# Side-chain changes in a minibinder against a DUF4325 protein

The target was a DUF4325 domain-containing protein from Coriobacteriia.

Target sequence: MIVKMNGFGHSLVSRAAGRVAYNRIVSLPTWGTEKTVFDFSGVGSITNSFADEVFGRMAFEMGMEAMRKKTSFKGINPFMARIVRTTIDARADQSEFLKTTV

Starting minibinder, 89 residues: MSPITRRIKTGIARGLIKFGLDFLPKIRKLVRTPADMAVLESKEILFNAIKELVDKGEGDLDDIINDLKIGIPLAKELEKYLKAKNAAQ

Computed backbone of the complex, before any changes:
């Protein structure tokens, strides 16, 4: 499944916009059953707030192993990739900590 | 949020936006490839998009300031990267 991130805008900013994007993505019929490719072609920018609400939240909910297996990225420049990677890593670490202490 | 706290945080955000936008033209002279130009343009789009939110009074100011505090060091890292890359050529 390919999710075109430019469908959410040229500039992916604000946590509120991220919440809308997250809810739309996880409501897709094939979410969780196929590998999802996030295509950043046509996206000019992303903020930490947007990336955290979408990709950070995915990593928190499913964990790093499932995130690696079920998702990938294309058409993303190093600047945006760094922001996305940072939110994924932070939230996956938080999720693993909570699972092992509960 | 109090009107005073909102005014202070708006001022912080605008100061950070100005710093980011003023910093990027200095980096532009270092860019030698289309791929590196795309990275610089992404940072310009970031700061301008955040400026638009602040100008409209939209978004959470704490999120905005945090986004700027993350974006500015990344712009400084781009400068260092380009200087090192150019020196190696």
């Amino acid at each position: 499944m390919i999710v075109k991130m430019n469908g959410f805008g040229h500039s992916l900013v604000s946590r509120a916009a991220g919440r809308v994007a997250y809810n739309r993505i996880v409501s897709l019929p094939t979410w969780g059953t196929e590998k999802t490719v996030f295509d950043f072609s046509g996206v000019g920018s992303i903020t930490n707030s947007f990336a955290d609400e979408v990709f950070g939240r995915m990593a928190f909910e499913m964990g790093m192993e499932a995130m690696r297996k079920k998702t990938s990225f294309k058409g993303i420049n190093p600047f945006m990739a760094r922001i996305v990677r940072t939110t994924i890593d932070a939230r996956a670490d938080q999720s693993e900590f909570l699972k092992t202490t509960v | 949020m109090s009107p005073i706290t909102r005014r202070i945080k708006t001022g912080i955000a605008r100061g950070l936006i100005k710093f980011g936008l003023d910093f990027l033209p200095k980096i532009r002279k270092l860019v030698r490839t289309p791929a590196d130009m795309a990275v610089l343009e992404s940072k310009e789009i970031l700061f301008n998009a955040i400026k638009e939110l602040v100008d409209k009074g939209e978004g959470d100011l704490d999120d905005i300031i945090n986004d700027l505090k993350i974006g500015i060091p990344l712009a400084k890292e781009l400068e260092k990267y380009l200087k090192a890359k150019n020196a190696a050529q």

The site on the target comprised the loop from H10 to S14 with the helical R15, the loop from G44 to T47 leading into a helix at N48 and S49, and the largely helical stretch from N77 to I83. The binder faced it with helices 2 and 3.

All structures and outcomes described here were computed, and none was measured. Each variant was made from the best design so far, called the template, and compared with it.

## 1. S42L

Leucine replaced S42 on binder helix 2, which had hydrogen-bonded to the backbone of target G44. Predicted binding was reduced. L42 still lay against G44, but the hydrogen bond was gone, and binder I45 lost contact with target H10. A nonpolar contact was probably a poor exchange for a hydroxyl that satisfied the loop backbone.

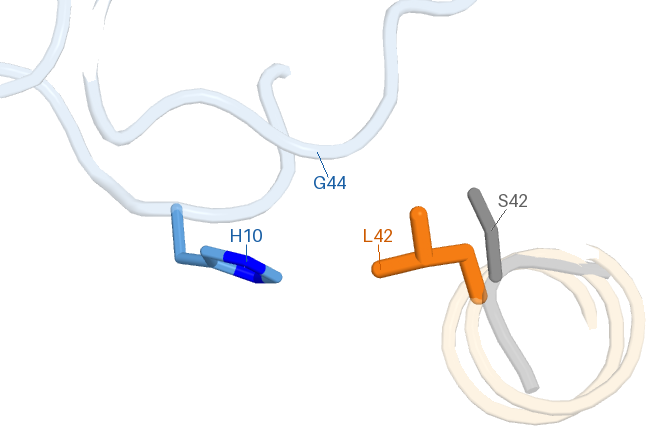
S42L near target H10 and G44, with the old side chain gray, the new one orange and target residues blue. The close-ups each come from a single predicted structure, whose polar contacts are dashed; the text counts only contacts that most of the models share.

## 2. D67Q

D67, on binder helix 3, became glutamine. The aspartate had rested against target T47 and S49, hydrogen-bonding to the backbone of N48 and S49 and to the S49 side chain. The variant was far inferior by the score, and the model could not place it reliably. Target N48 and S49 begin a helix, where exposed backbone NH groups suit a carboxylate. Glutamine, longer and neutral, probably could not cap that helix end.

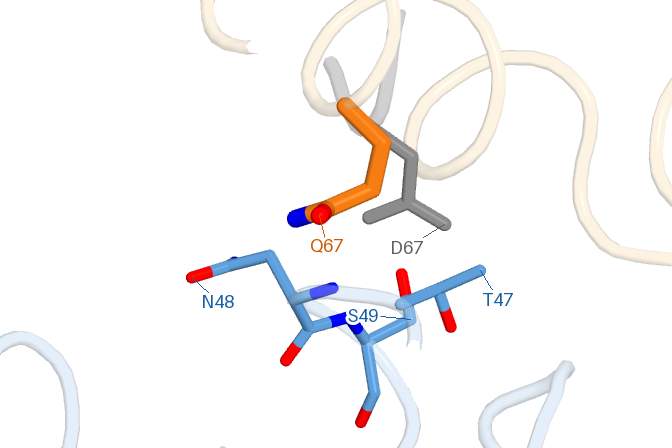
D67Q with target T47, N48 and S49.

## 3. D67T

The same aspartate, facing target T47, N48 and S49, was changed to threonine. The predicted effect was strongly negative, and no dependable binding geometry emerged. Threonine is short and polar, but it is also branched and uncharged, so a small hydrogen-bonding group alone did not appear sufficient.

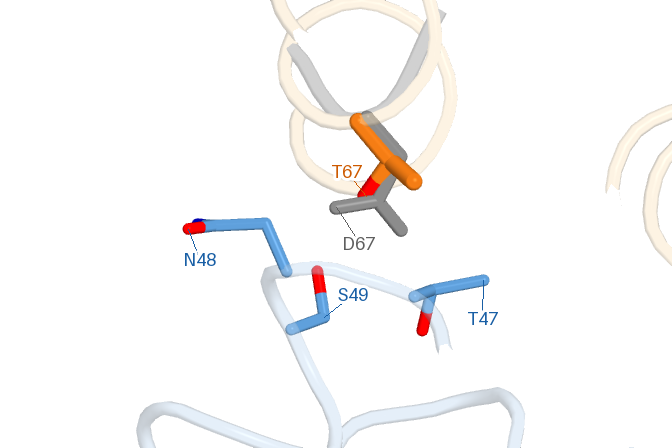
D67T beside target T47, N48 and S49.

## 4. S42Y + I45H + L74V

In the template, binder S42 bonded to the target G44 backbone, I45 lay against target H10, G44 and S45, and L74 covered target F79, R82 and I83. With all three changed, the modelled interface deteriorated.

Y42 touched G44 without the hydrogen bond, H45 traded the isoleucine's packing for a hydrogen bond to target S11, and the shorter V74 reached only F79. The losses apparently outweighed the new bond, though no single change could be blamed.

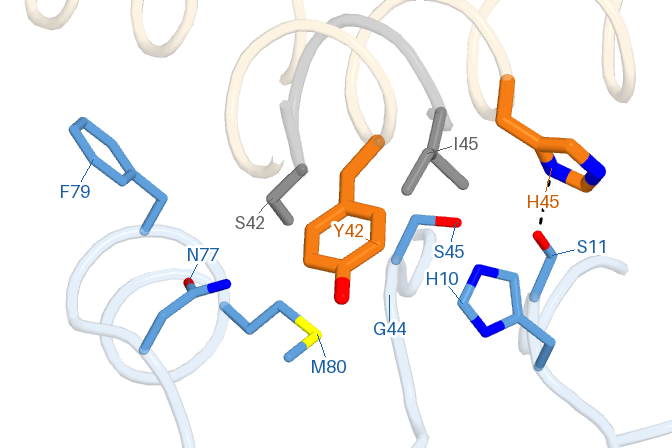
S42Y and I45H with target residues including H10, S11, G44 and S45.

## 5. V39S + L53V + D67N

On binder helix 2, V39 had grazed target F79 and L53 had met target V13, while D67 on helix 3 held the target helix end at N48 and S49. This variant was much less likely to bind, by the model, and its placement was uncertain. Asparagine keeps the shape of aspartate without the charge, so the result fitted a need for a carboxylate, but the loss of hydrophobic bulk at 39 and 53 may also have mattered.

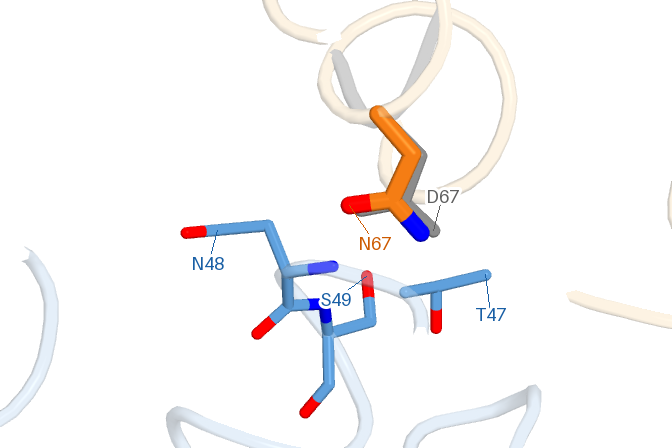
D67N with target T47, N48 and S49.

## 6. D63W

Tryptophan replaced D63 on binder helix 3, which had formed a salt bridge with target R15 and touched target S49. Predicted binding fell sharply, leaving no trustworthy model of the complex. The likely causes were loss of the charge pair and the difficulty of fitting an indole into a space that had held aspartate.

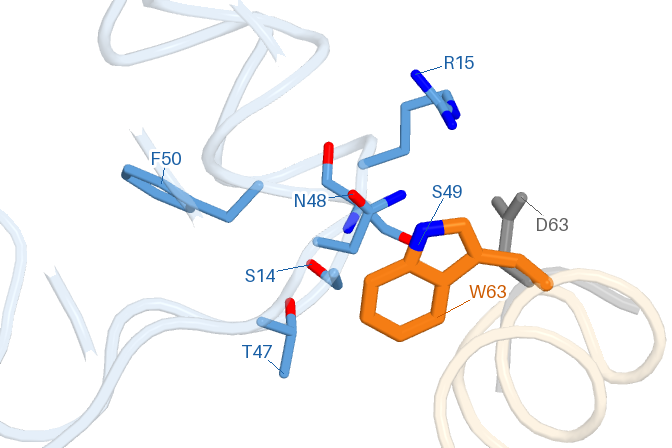
D63W among target residues including S14, R15 and S49.

## 7. A38V + K43R + D63R

Binder A38, on helix 2, had no consistent target contact, K43 leaned on target F79, and D63 paired with target R15. The combination was far inferior by the score, and its contacts could not be read with confidence. An arginine at 63 would be expected to repel R15, a plausible cause that could not be separated from the other changes.

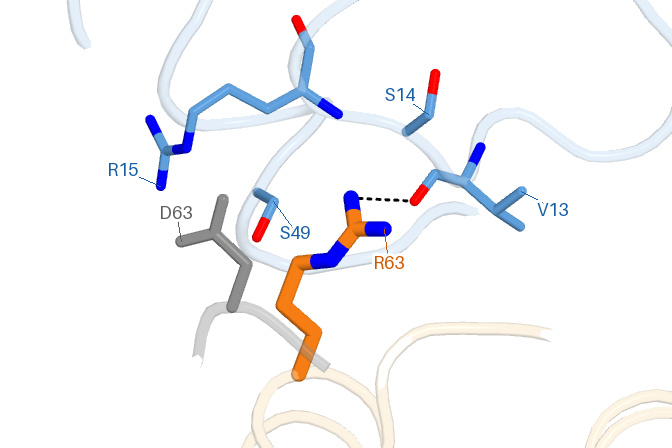
D63R with target V13, S14, R15 and S49.

## 8. S42Q + L46I + D63P

These changes involved the bond from binder S42 to target G44, the packing of binder L46 against target T47 and F79, and the D63 salt bridge to target R15. The predicted effect was large and negative, with no settled arrangement of the chains. Proline cannot pair with arginine and may have distorted helix 3. The longer side chain at 42 and the altered branching at 46 could have added to the cost.

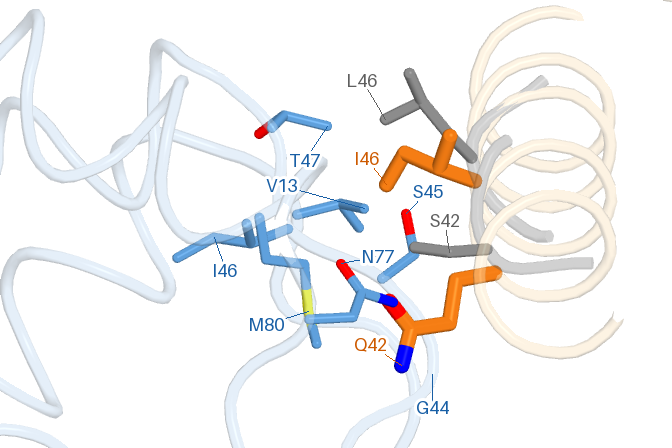
L46I and S42Q near target residues including G44, S45 and T47.

## 9. A38E

Glutamate replaced A38 on binder helix 2, which had made no lasting contact with the target. Predicted binding was greatly improved, and the variant became the template.

E38 only brushed target N77, while binder S42 gained a backbone hydrogen bond to target S45 and a contact with target F79. The glutamate may have helped seat helix 2 against the loop, or suited the positive charge of the site, but its own slight contact did not explain so large a gain.

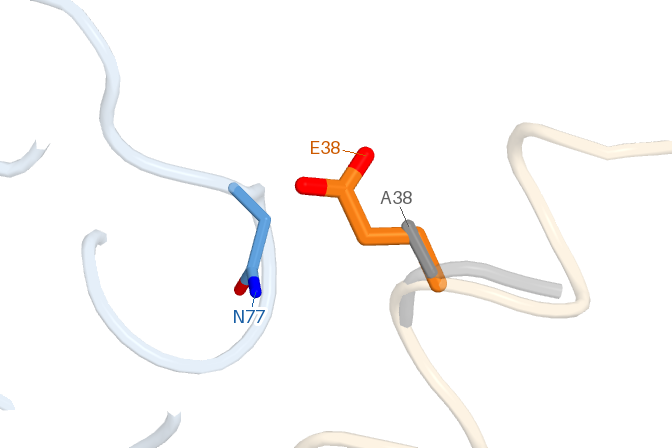
A38E beside target N77.

## 10. I27V + A49Q + P73A

Binder I27 on helix 1 and P73 on helix 3 had no regular target partners, and A49 on helix 2 lightly touched target S11 and V13. The variant was superior by the score, and all three changes were carried forward.

V27 and A73 likewise had no regular partners, and Q49 still only skimmed the loop. Helix 2 contacts shifted: binder V39 moved from target P78 to F79, binder L46 gained target S45, and binder S42 lost its hydrogen bonds to the target loop. These shifts did not clearly explain the gain. Removing a proline may have steadied helix 3, but that change was not tested alone.

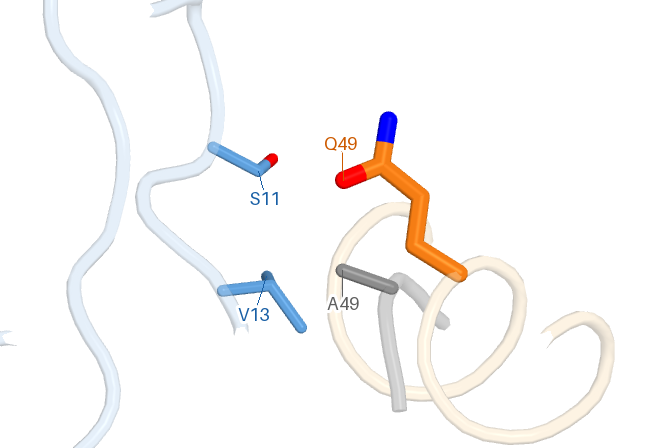
A49Q with target S11 and V13.

## 11. L53I + D63K + D67I

Binder L53 now made marginal contact with target V13 and S14, D63 paired with target R15, and D67 bonded to target N48 and S49. The modelled interface deteriorated severely, to the point that the binder had no reliable position. Lysine would bring like charge toward R15, and an isoleucine side chain cannot accept hydrogen bonds, so losing both aspartates was the likeliest cause.

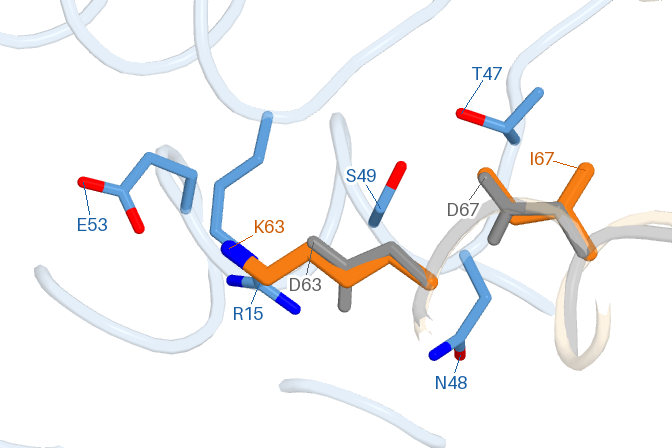
D67I and D63K with target R15, T47, N48, S49 and E53.

## 12. K43M

K43 on binder helix 2, which only just reached target F79 in this template, became methionine. The predicted effect was positive, and this became the new template.

M43 settled against F79. Binder S42 regained its hydrogen bonds to target G44 and S45, binder V39 returned from target F79 to P78, and binder L46 gave up target S45. An uncharged, hydrophobic side chain probably suited the aromatic ring better than lysine did.

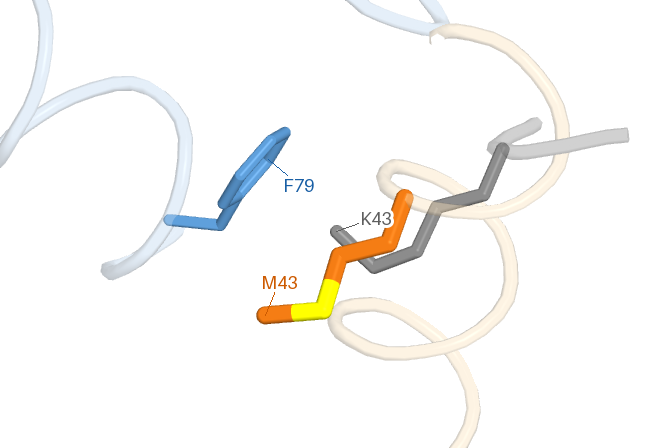
K43M beside target F79.

## 13. E77D

Binder E77 on helix 3, salt-bridged to target R82, was shortened to aspartate. Predicted binding was essentially unchanged, and the template kept E77. D77 preserved the salt bridge, presumably because the flexible arginine could accommodate a shorter partner.

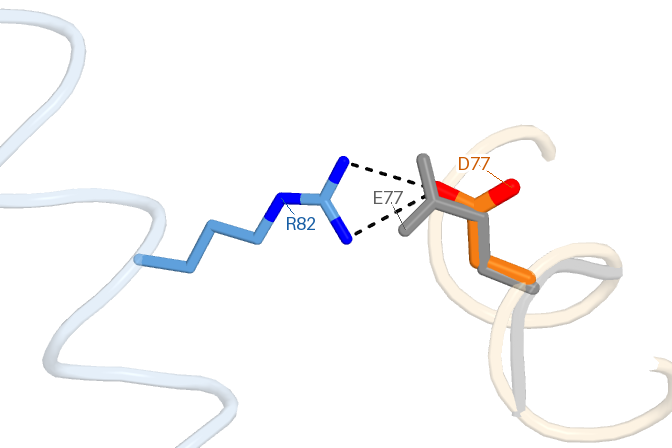
E77D with target R82.

## 14. Q49A

Binder Q49, by now resting against target S11 and V13, was returned to alanine. The variant was about level by the score, so Q49 stayed. A49 made only glancing contact with those residues, and binder S42 gained a hydrogen bond to target S45. The glutamine seemed to add little here, suggesting that the gain in variant 10 owed more to I27V, P73A or both.

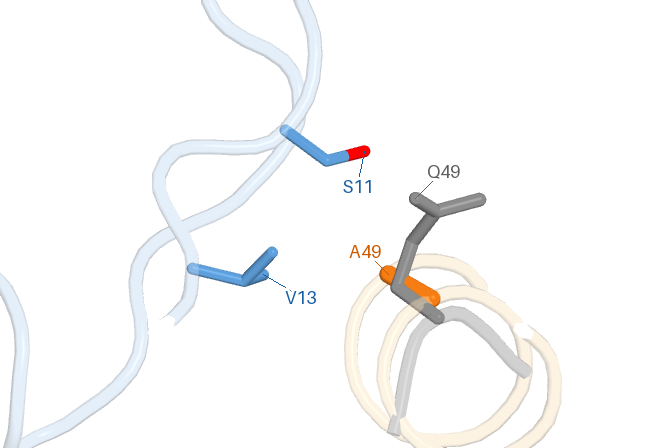
Q49A with target S11 and V13.

## 15. L46H + D63A + L74T

Binder L46 had contacted target T47 and F79, D63 had paired with target R15, and L74 had covered target F79, R82 and I83. By the model, the variant was far less likely to bind, and it had no well-defined orientation on the target. Making both leucines more polar while deleting the salt bridge probably undermined packing and charge pairing together, in unknown proportions.

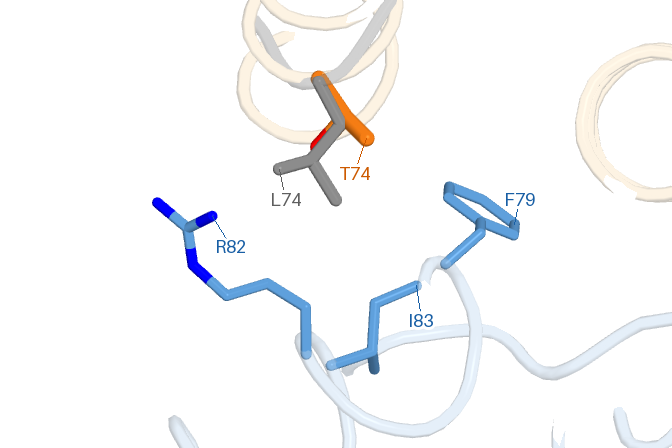
L74T with target F79, R82 and I83.

## 16. M43V

Valine replaced binder M43, which had lain against target F79. The predicted effect was neutral, and methionine was retained. V43 also met the ring, suggesting that nonpolar character mattered more here than length.

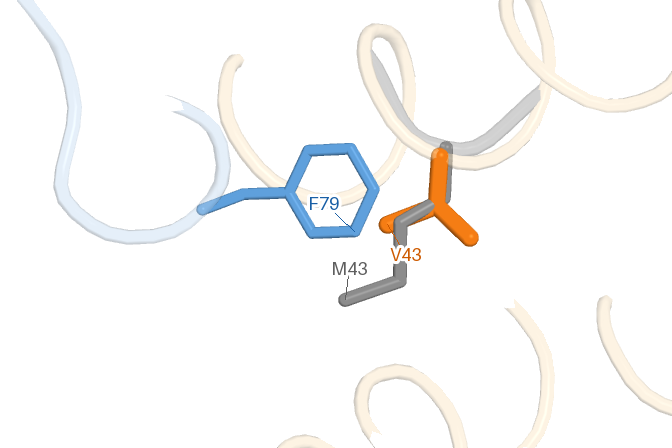
M43V beside target F79.

## 17. D67Q

Glutamine again replaced binder D67, which in this template still touched target T47 and bonded to target N48 and S49. Predicted binding was greatly reduced, and the model found no convincing placement. The gains made elsewhere apparently could not compensate for losing the carboxylate at the helix end.

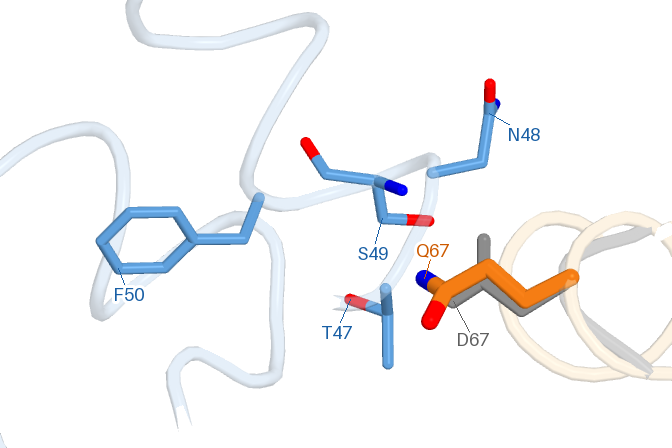
D67Q with target T47, N48, S49 and F50.

## The final design

The best design was variant 12, carrying I27V + A38E + K43M + A49Q + P73A. It was far superior to the start by the score, and its interface was predicted with confidence.

Final sequence: MSPITRRIKTGIARGLIKFGLDFLPKVRKLVRTPADMEVLESMEILFNQIKELVDKGEGDLDDIINDLKIGIALAKELEKYLKAKNAAQ

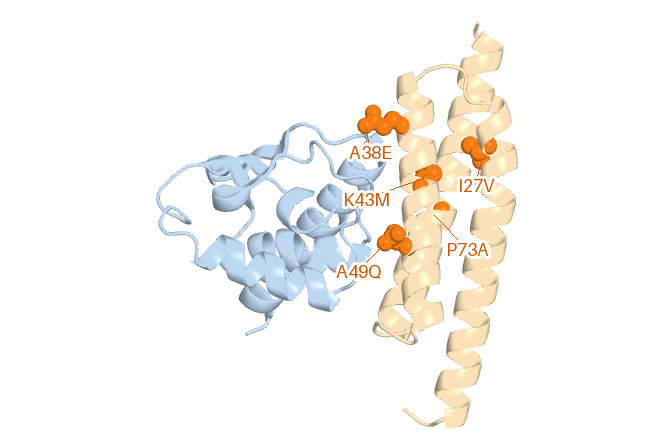
The final complex, with the target pale blue, the binder pale orange and side chains that differ from the start as orange spheres.

## What this target wants from a binder

On binder helix 3, the predictions favored D67 at the target helix end formed by N48 and S49, and D63 opposite target R15. Every variant that changed either aspartate, alone or in combination, was far inferior by the score. At binder position 77, either acidic residue served against target R82.

Around target F79, the predictions favored nonpolar side chains: methionine or valine at binder position 43, and probably the leucines at 46 and 74, which were changed only in combinations. They also favored binder S42, with its small hydroxyl against the target G44 backbone, and strongly preferred glutamate to alanine at 38, for reasons the contacts left unclear. Binder position 49 accepted glutamine or alanine.

By these predictions, a designer should avoid neutralizing or reversing the charge at 63 or 67, putting a bulky residue at 42, and, more tentatively, shrinking the leucines that face target F79 or making them polar.